The target was a RES domain-containing protein from Terriglobia, possibly one domain of it: MPGLWRLYRAKYGAGLDGIGGTFADGRWHSRGDRVAYFGASPAIAVLERLAHTDADLLPGDLRLAHFEYPEAVSTIRVEELSALPADWIQNEAAMRGIARQWWRERSSCLLLVPSAILPEESNLLFNPQHPQAASLQLVGERPFRFDPRLL

The starting design was a 67-residue minibinder: RRRRRRRRYTVYPEQDGDTITFVIDLGGFHRKTVVLDRPAGASEESIDELEEEFDYAIDAALDAALI

Co-folded model of the target and the binder:
């Protein structure tokens, strides 16, 4: 079972209602769709946030959170929905289409997707409108700061 | 007590009927666009007054959307 790791600002909360997905398109969701993302490991969650963080404006209130489901949770790998084309990293519109069908149909609570930054690693999309969404449990969290050598 | 914040984004306001849409271009290699809709008559004339709201939308979008 993959891990469920998330960096978030304490000021804004963990974002498990998926409101962040309403502000912009992502590779795996359309703007307006409530969705949240997890890294399958803490390392990939940190790397994903680092890749999109303005170093001059780093928040001082990041938290690293570890979640789990106490029971089995419905999870689909995106490759089970559609074979990914060779250019999937560049073809965001096609990936967004696949993931939007998953989100609309509530086919599973989680969708396992490869990381575009490091494809050997995975992220998970979380659909807060899926019936199993509410049983997600916080295992632990701590304040987080990037190592200065990464900045 | 006001602090000047550095911004790496550009805001393009556009009114469409009863809605003002703020397109926030993050720039850089990512070229991501964050969109925030507001009712017409909000403080569209003072983008500085909306700075915290833009910062929230950007953070939420980066947290959710840019993987």
């Amino acid at each position: 079972m993959p891990g469920l790791w998330r960096l978030y600002r304490a000021k804004y909360g963990a974002g498990l209602d998926g409101i962040g997905g309403t502000f912009a398109d992502g590779r795996w969701h359309s703007r307006g769709d409530r969705v949240a993302y997890f890294g399958a490991s803490p390392a990939i969650a940190v790397l994903e946030r680092l890749a999109h963080t303005d170093a001059d404006l780093l928040p001082g209130d990041l938290r690293l959170a570890h979640f789990e489901y106490p029971e089995a949770v419905s999870t689909i790998r995106v490759e089970e929905l559609s074979a990914l084309p060779a250019d999937w990293i560049q073809n965001e519109a096609a990936m967004r289409g696949i993931a939007r069908q998953w989100w609309r149909e509530r086919s599973s609570c989680l969708l396992l997707v490869p990381s575009a930054i490091l494809p050997e690693e995975s992220n998970l999309l979380f659909n807060p409108q899926h019936p199993q969404a509410a049983s997600l449990q916080l295992v632990g969290e701590r304040p987080f700061r990037f190592d200065p050598r990464l900045l | 007590r006001r602090r000047r914040r550095r911004r790496r984004y550009t805001v393009y306001p556009e009114q469409d009927g009863d809605t003002i849409t703020f397109v926030i271009d993050l720039g850089g290699f990512h070229r991501k666009t964050v969109v925030l809709d507001r009712p017409a008559g909000a403080s569209e004339e003072s983008i500085d007054e909306l700075e915290e709201e833009f910062d929230y939308a950007i953070d939420a979008a980066l947290d959710a959307a840019l993987i």

The target's site combined exposed aromatic residues (Tyr12, Phe23, Tyr37) with basic ones (Arg6, Arg9, Arg49). The binder laid its helix across these, hydrogen-bonded its third strand to the backbone of target Phe23, and rested its terminal Ile67 against target Tyr37, Glu48 and Asn123. All structures and outcomes here are model predictions, untested by experiment. Each mutant was made from, and compared with, the best design so far, called the working design.

## Mutant 1

R6S/R8H/Y56M/A57Y was predicted to weaken binding. No reliable pose emerged. The binder's Arg6 and Arg8 had formed salt bridges with target Asp56 and Asp54, while its Tyr56 and Ala57 had lain against target Phe23. Lost charge pairs or crowding could each have been responsible.

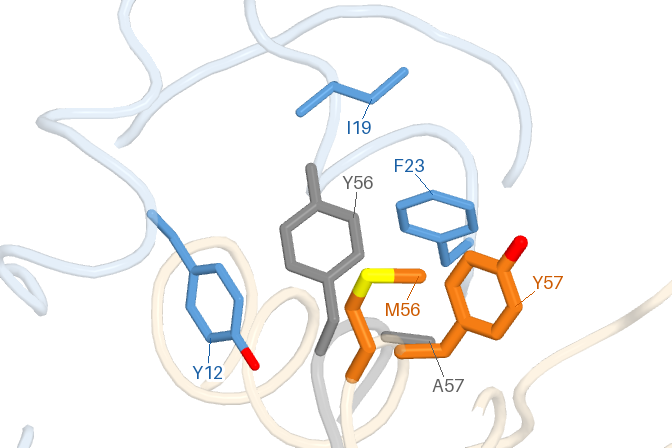
Y56M and A57Y near target Tyr12, Ile19 and Phe23, with old side chains gray, new ones orange and target residues blue. Here and below, any dashes link polar atoms that lie close in one sampled model; a bond that most other predictions lack is treated as absent in the text.

## Mutant 2

With R6Q/A61Q/A64K, predicted binding was reduced. The model could not place this mutant confidently. Binder Ala64 had sat against target Gly20 and Tyr37, and a long, positive lysine may have suited that arginine-rich neighborhood poorly.

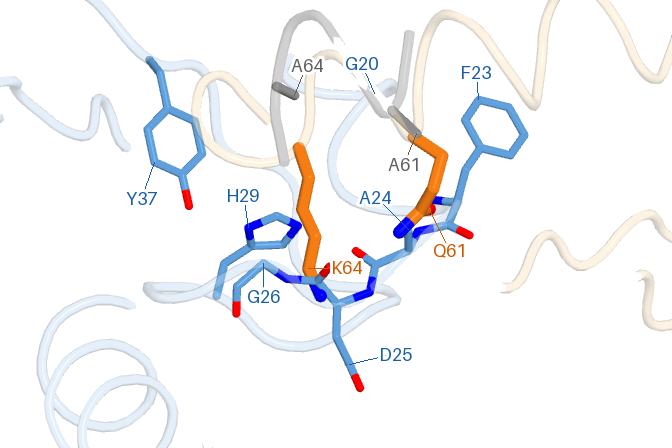
A64K and A61Q, laid onto the earlier pose, near target Gly20, Phe23 and Tyr37.

## Mutant 3

R6F/E44D/A64D/A65V left predicted binding essentially unchanged, and was not kept. Binder Phe6 gave up the salt bridge to target Asp56 but met target His52 and Asp54. Binder Asp64 paired with target Arg6 as binder Asp63 lost that partner, so gains and losses may have cancelled.

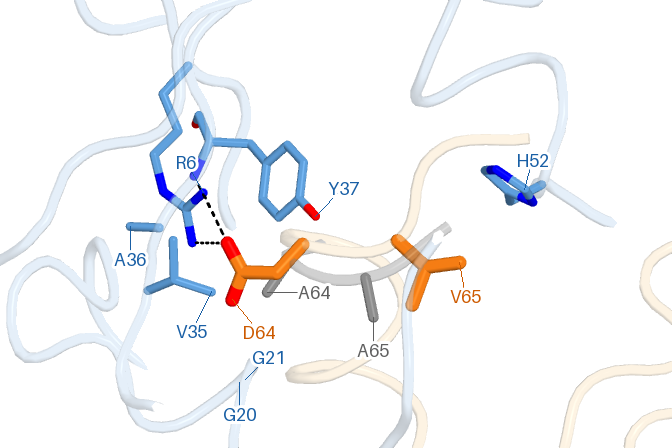
A64D and A65V near target Arg6, Tyr37 and His52.

## Mutant 4

D37E/A65V/L66S was predicted to stabilize the complex and became the working design. Binder Val65 settled against target Gly26. Binder Ser66 contacted target His52 and hydrogen-bonded to it through the backbone, where leucine had only grazed it. Binder Glu37 remained peripheral, suggesting that the benefit came from the helix end.

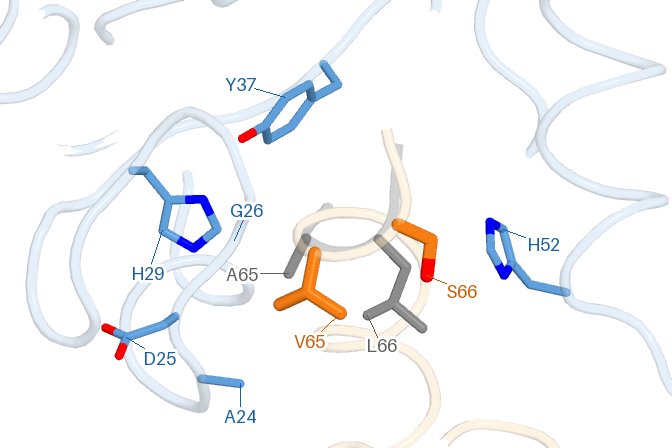
A65V and L66S near target Gly26 and His52.

## Mutant 5

Predicted binding was reduced by G27R/S46A/I67F. The pose became uncertain. Of the replaced residues, only Ile67 had held steady target contacts, but without a trustworthy structure no single change could be blamed.

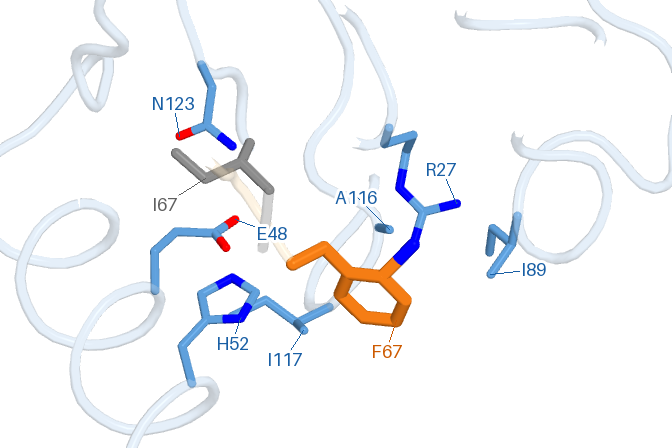
I67F near target Arg27, Glu48 and Asn123.

## Mutant 6

R1T/V34F/E52R was predicted to weaken binding greatly. No dependable pose was found. Binder Val34 had touched target Phe23, where a second ring may have lacked room. Reversing the charge of binder Glu52 also removed the partner of target Lys11.

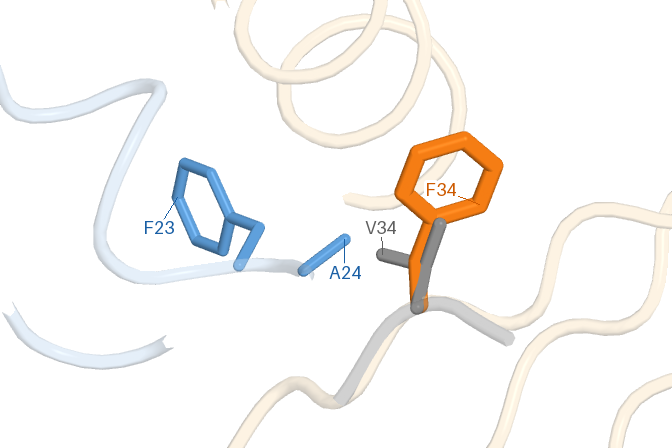
V34F near target Phe23 and Ala24.

## Mutant 7

E37W/A57M/A60S was predicted to destabilize the complex severely. Its placement was again unresolved. Both binder alanines had lain against target Phe23, and a longer methionine or a polar serine could have disturbed that close, nonpolar fit.

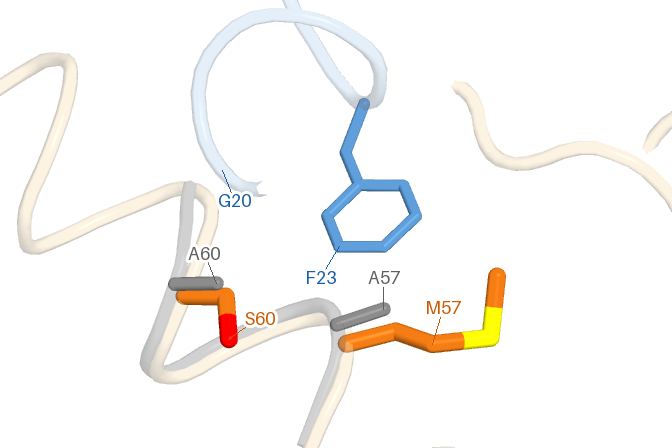
A60S and A57M near target Gly20 and Phe23.

## Mutant 8

With D59E/A60V/A64D/I67F, predicted binding was improved, and all four changes were carried forward. Binder Val60 reached target Tyr12 and Gly20 as well as Phe23. Binder Asp64 added a salt bridge to target Arg6, and Phe67 extended the terminal contacts to target Phe38. Binder Glu59 kept the bridge to target Arg49. Fuller nonpolar packing and the added charge pair plausibly contributed, and Phe67, also present in mutant 5, was evidently acceptable in this combination.

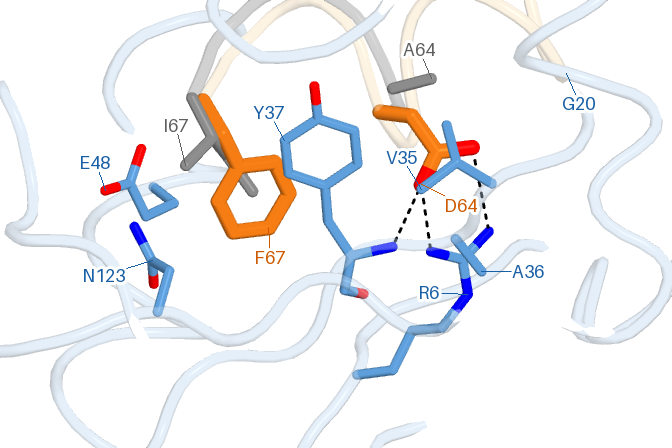
I67F and A64D near target Arg6, Tyr37, Glu48 and Asn123.

## Mutant 9

K32R/E59L was predicted to weaken binding. Binder Leu59 touched target Arg9 and Tyr12 but could not form the salt bridge to Arg49, a likely cost. Binder Arg32 retained lysine's bridge to target Glu92, while approaching the like charges of target Arg27 and Arg96.

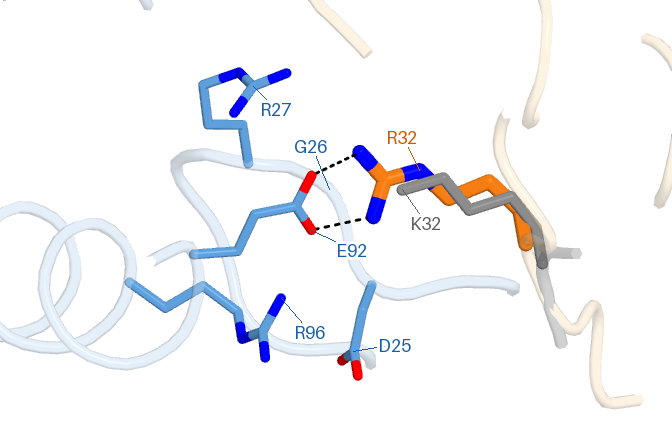
K32R near target Arg27, Glu92 and Arg96.

## Mutant 10

Predicted binding was sharply reduced by V23L/Y56R/F67G. Binder Arg56 lost tyrosine's contact with target Phe23. Gly67 made new backbone hydrogen bonds but gave up the packing against target Tyr37, Phe38, Glu48 and Asn123. The new bonds apparently could not make up for two missing rings.

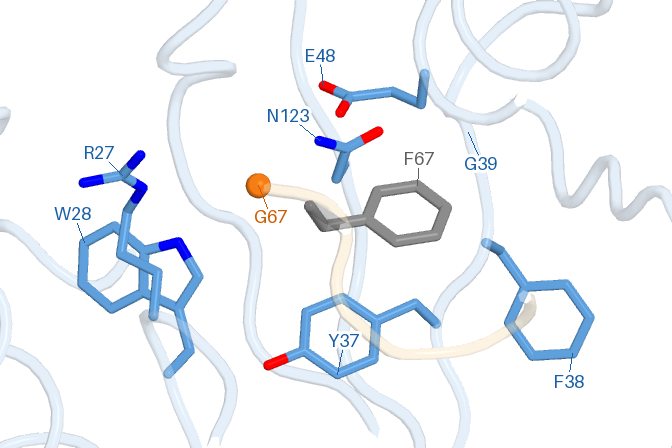
F67G near target Tyr37, Phe38, Glu48 and Asn123.

## Mutant 11

D25E/G27R/K32R was predicted to strengthen binding and became the working design. Binder Arg32 made the same contacts as in mutant 9, including one with target Gly26, which pointed to E59L as that mutant's liability. Binder Arg27 only brushed target Asp56 and Leu57, and binder Phe29 replaced His30 against target His52. These mixed shifts did not clearly explain the gain.

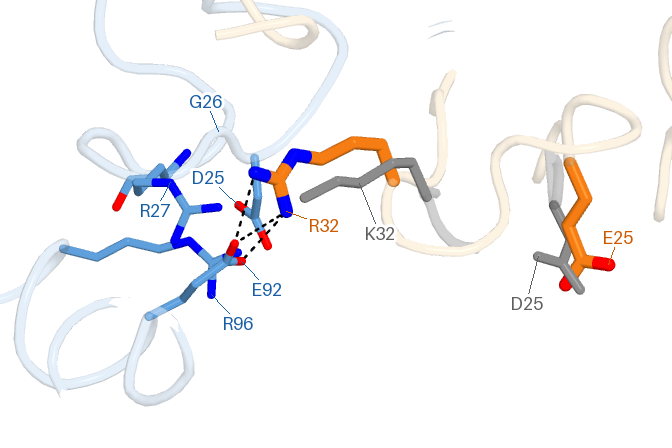
K32R and D25E, with target Gly26, Arg27, Glu92 and Arg96.

## Mutant 12

R8W/T33V/A61K/V65L was predicted to destabilize the complex markedly. Binder Lys61 came against target Ala24, while Leu65 moved from that residue to target Tyr37. Binder Asp64 lost its hydrogen bond to the Tyr37 backbone. The larger side chains may have unseated the helix end.

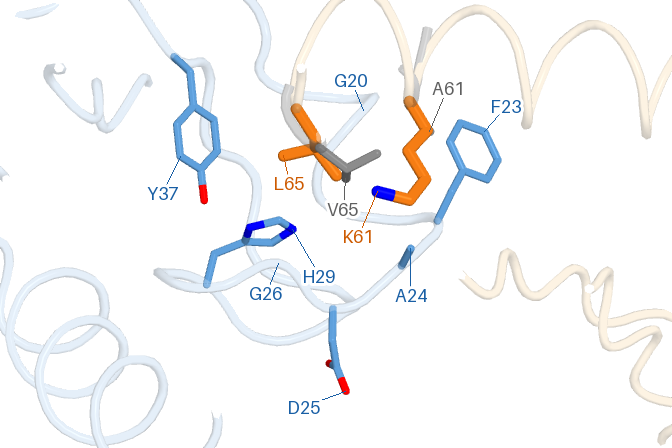
V65L and A61K near target Ala24, Gly26 and Tyr37.

## Mutant 13

With E37Y/D55I/F67Y, predicted binding was greatly reduced. Binder Tyr67 kept phenylalanine's neighbors, and the other two changes stayed marginal to the interface. Binder Val60 lost touch with target Ile19. The new hydroxyl at position 67 may have been poorly accommodated, though the contacts hardly accounted for so large a drop.

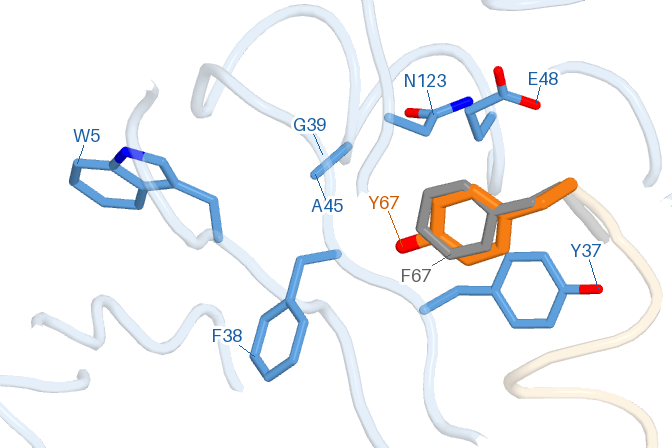
F67Y near target Tyr37, Phe38, Glu48 and Asn123.

## Mutant 14

L26V/E59D was predicted to stabilize the complex, and both changes were kept. Restoring the binder's Asp59 moved its salt bridge from target Arg49 to Arg9, and binder Asp63 gained a hydrogen bond to the Arg9 backbone. Binder Val26 had no steady target contact. The shorter acid may have fitted this setting better, although its effect was not isolated.

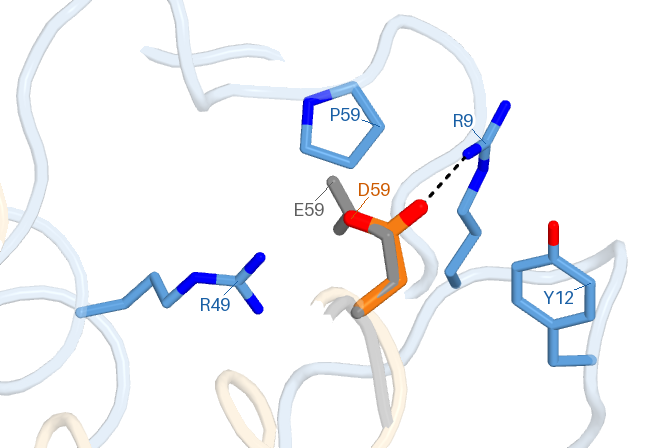
E59D near target Arg9, Tyr12 and Arg49.

## Mutant 15

Predicted binding was about unchanged by R5E/E45D, and the working design stood. Neither loop position held a steady target contact before or after, which probably explained why even a charge reversal was tolerated.

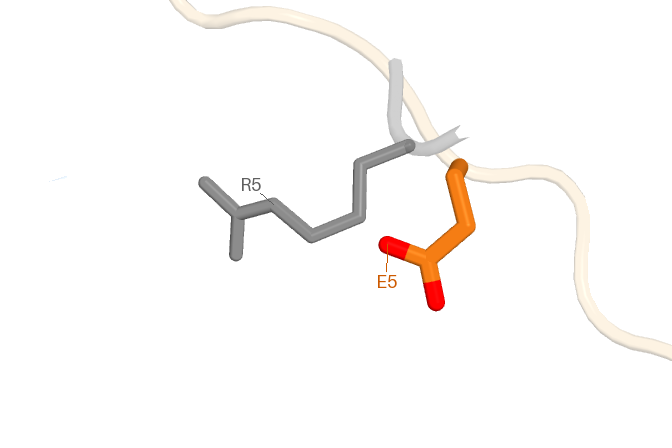
R5E, with no target residue close enough to be drawn.

## Mutant 16

Y56F/A57E/F67Y was predicted to weaken binding substantially. All three positions kept their target neighbors, so the contacts offered little explanation. Binder Glu57 did place a charge against target Phe23, and Tyr67 again accompanied a large loss, making both suspects.

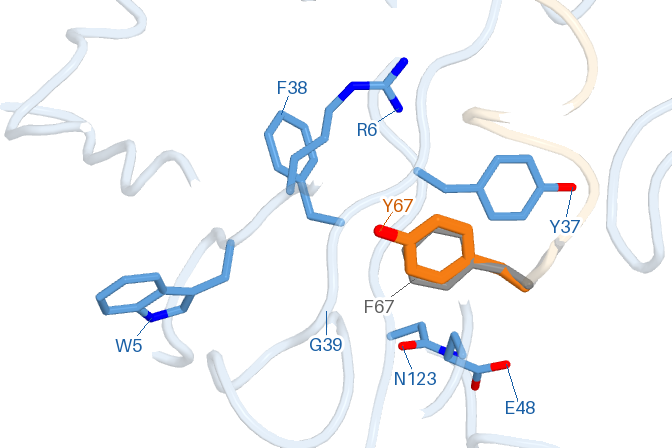
F67Y near target Tyr37, Phe38 and Asn123.

## Mutant 17

R27L/R31G/F67I was predicted to destabilize the complex. Removing binder Arg31 erased a salt bridge to target Glu92 and a contact with His52. Binder Ile67 gained backbone hydrogen bonds but, of phenylalanine's packing partners, kept only target Glu48. Either loss could have outweighed the new contact between binder Leu27 and target Leu57.

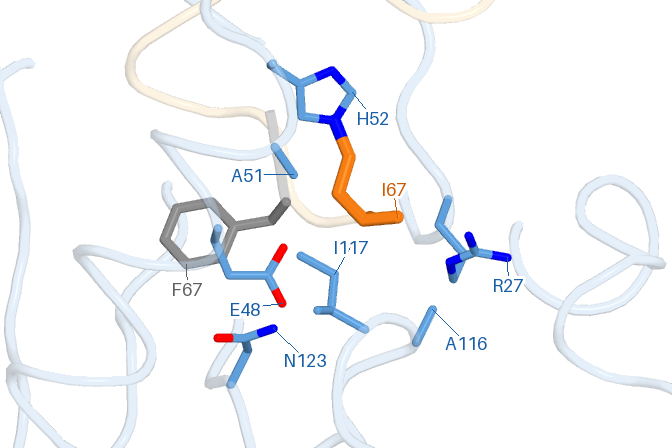
F67I near target Arg27, Glu48 and Asn123.

## Mutant 18

Y12F/E45D left predicted binding much the same and was not adopted. Neither binder position engaged the target steadily, with the old side chain or the new.

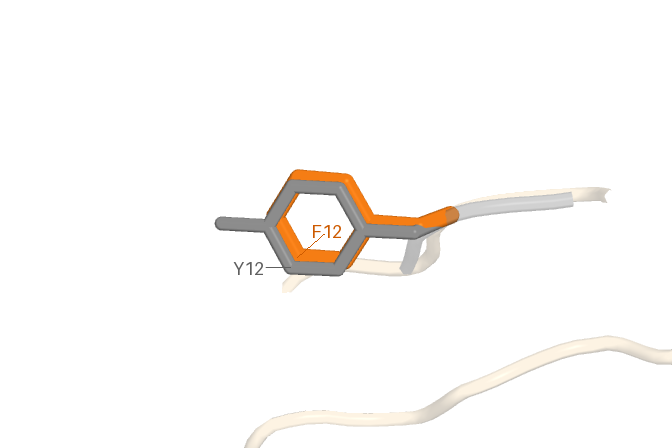
Y12F, with no target residue near enough to be drawn.

## The final design

Mutant 14 was the best overall, with a confidently modelled interface and predicted binding greatly improved over the start: RRRRRRRRYTVYPEQDGDTITFVIEVRGFHRRTVVLERPAGASEESIDELEEEFDYAIDVALDDVSF

It carried D25E/L26V/G27R/K32R/D37E/A60V/A64D/A65V/L66S/I67F.

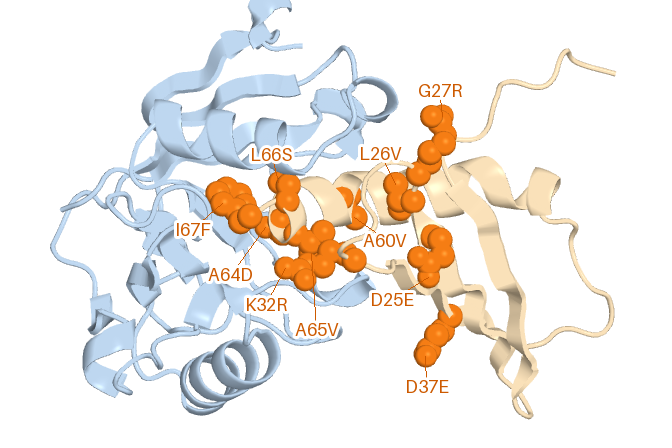
The final complex, with the target pale blue, the binder pale orange and side chains that differ from the start as orange spheres.

## What the target wants

The predictions favored a helix offering both nonpolar and acidic side chains. Around target Tyr12 and Phe23, they favored an aromatic ring at binder position 56, a small alanine at 57 and a compact valine at 60, alongside the backbone pairing of binder Val35. Acids at 59, 63 and 64 matched target Arg9, Arg49 and Arg6, respectively. The helix ended best with Val65 and Ser66, followed by Phe67 against target Tyr37 and Phe38. In the binder's loop, arginines at 31 and 32 paired with target Glu92.

The predictions disfavored mutants with larger residues at binder positions 34, 57 or 61, leucine at 59 or 65, lysine at 64, or tyrosine or a smaller residue in place of Phe67. Because changes always came in groups, these preferences remain inferences about the individual positions.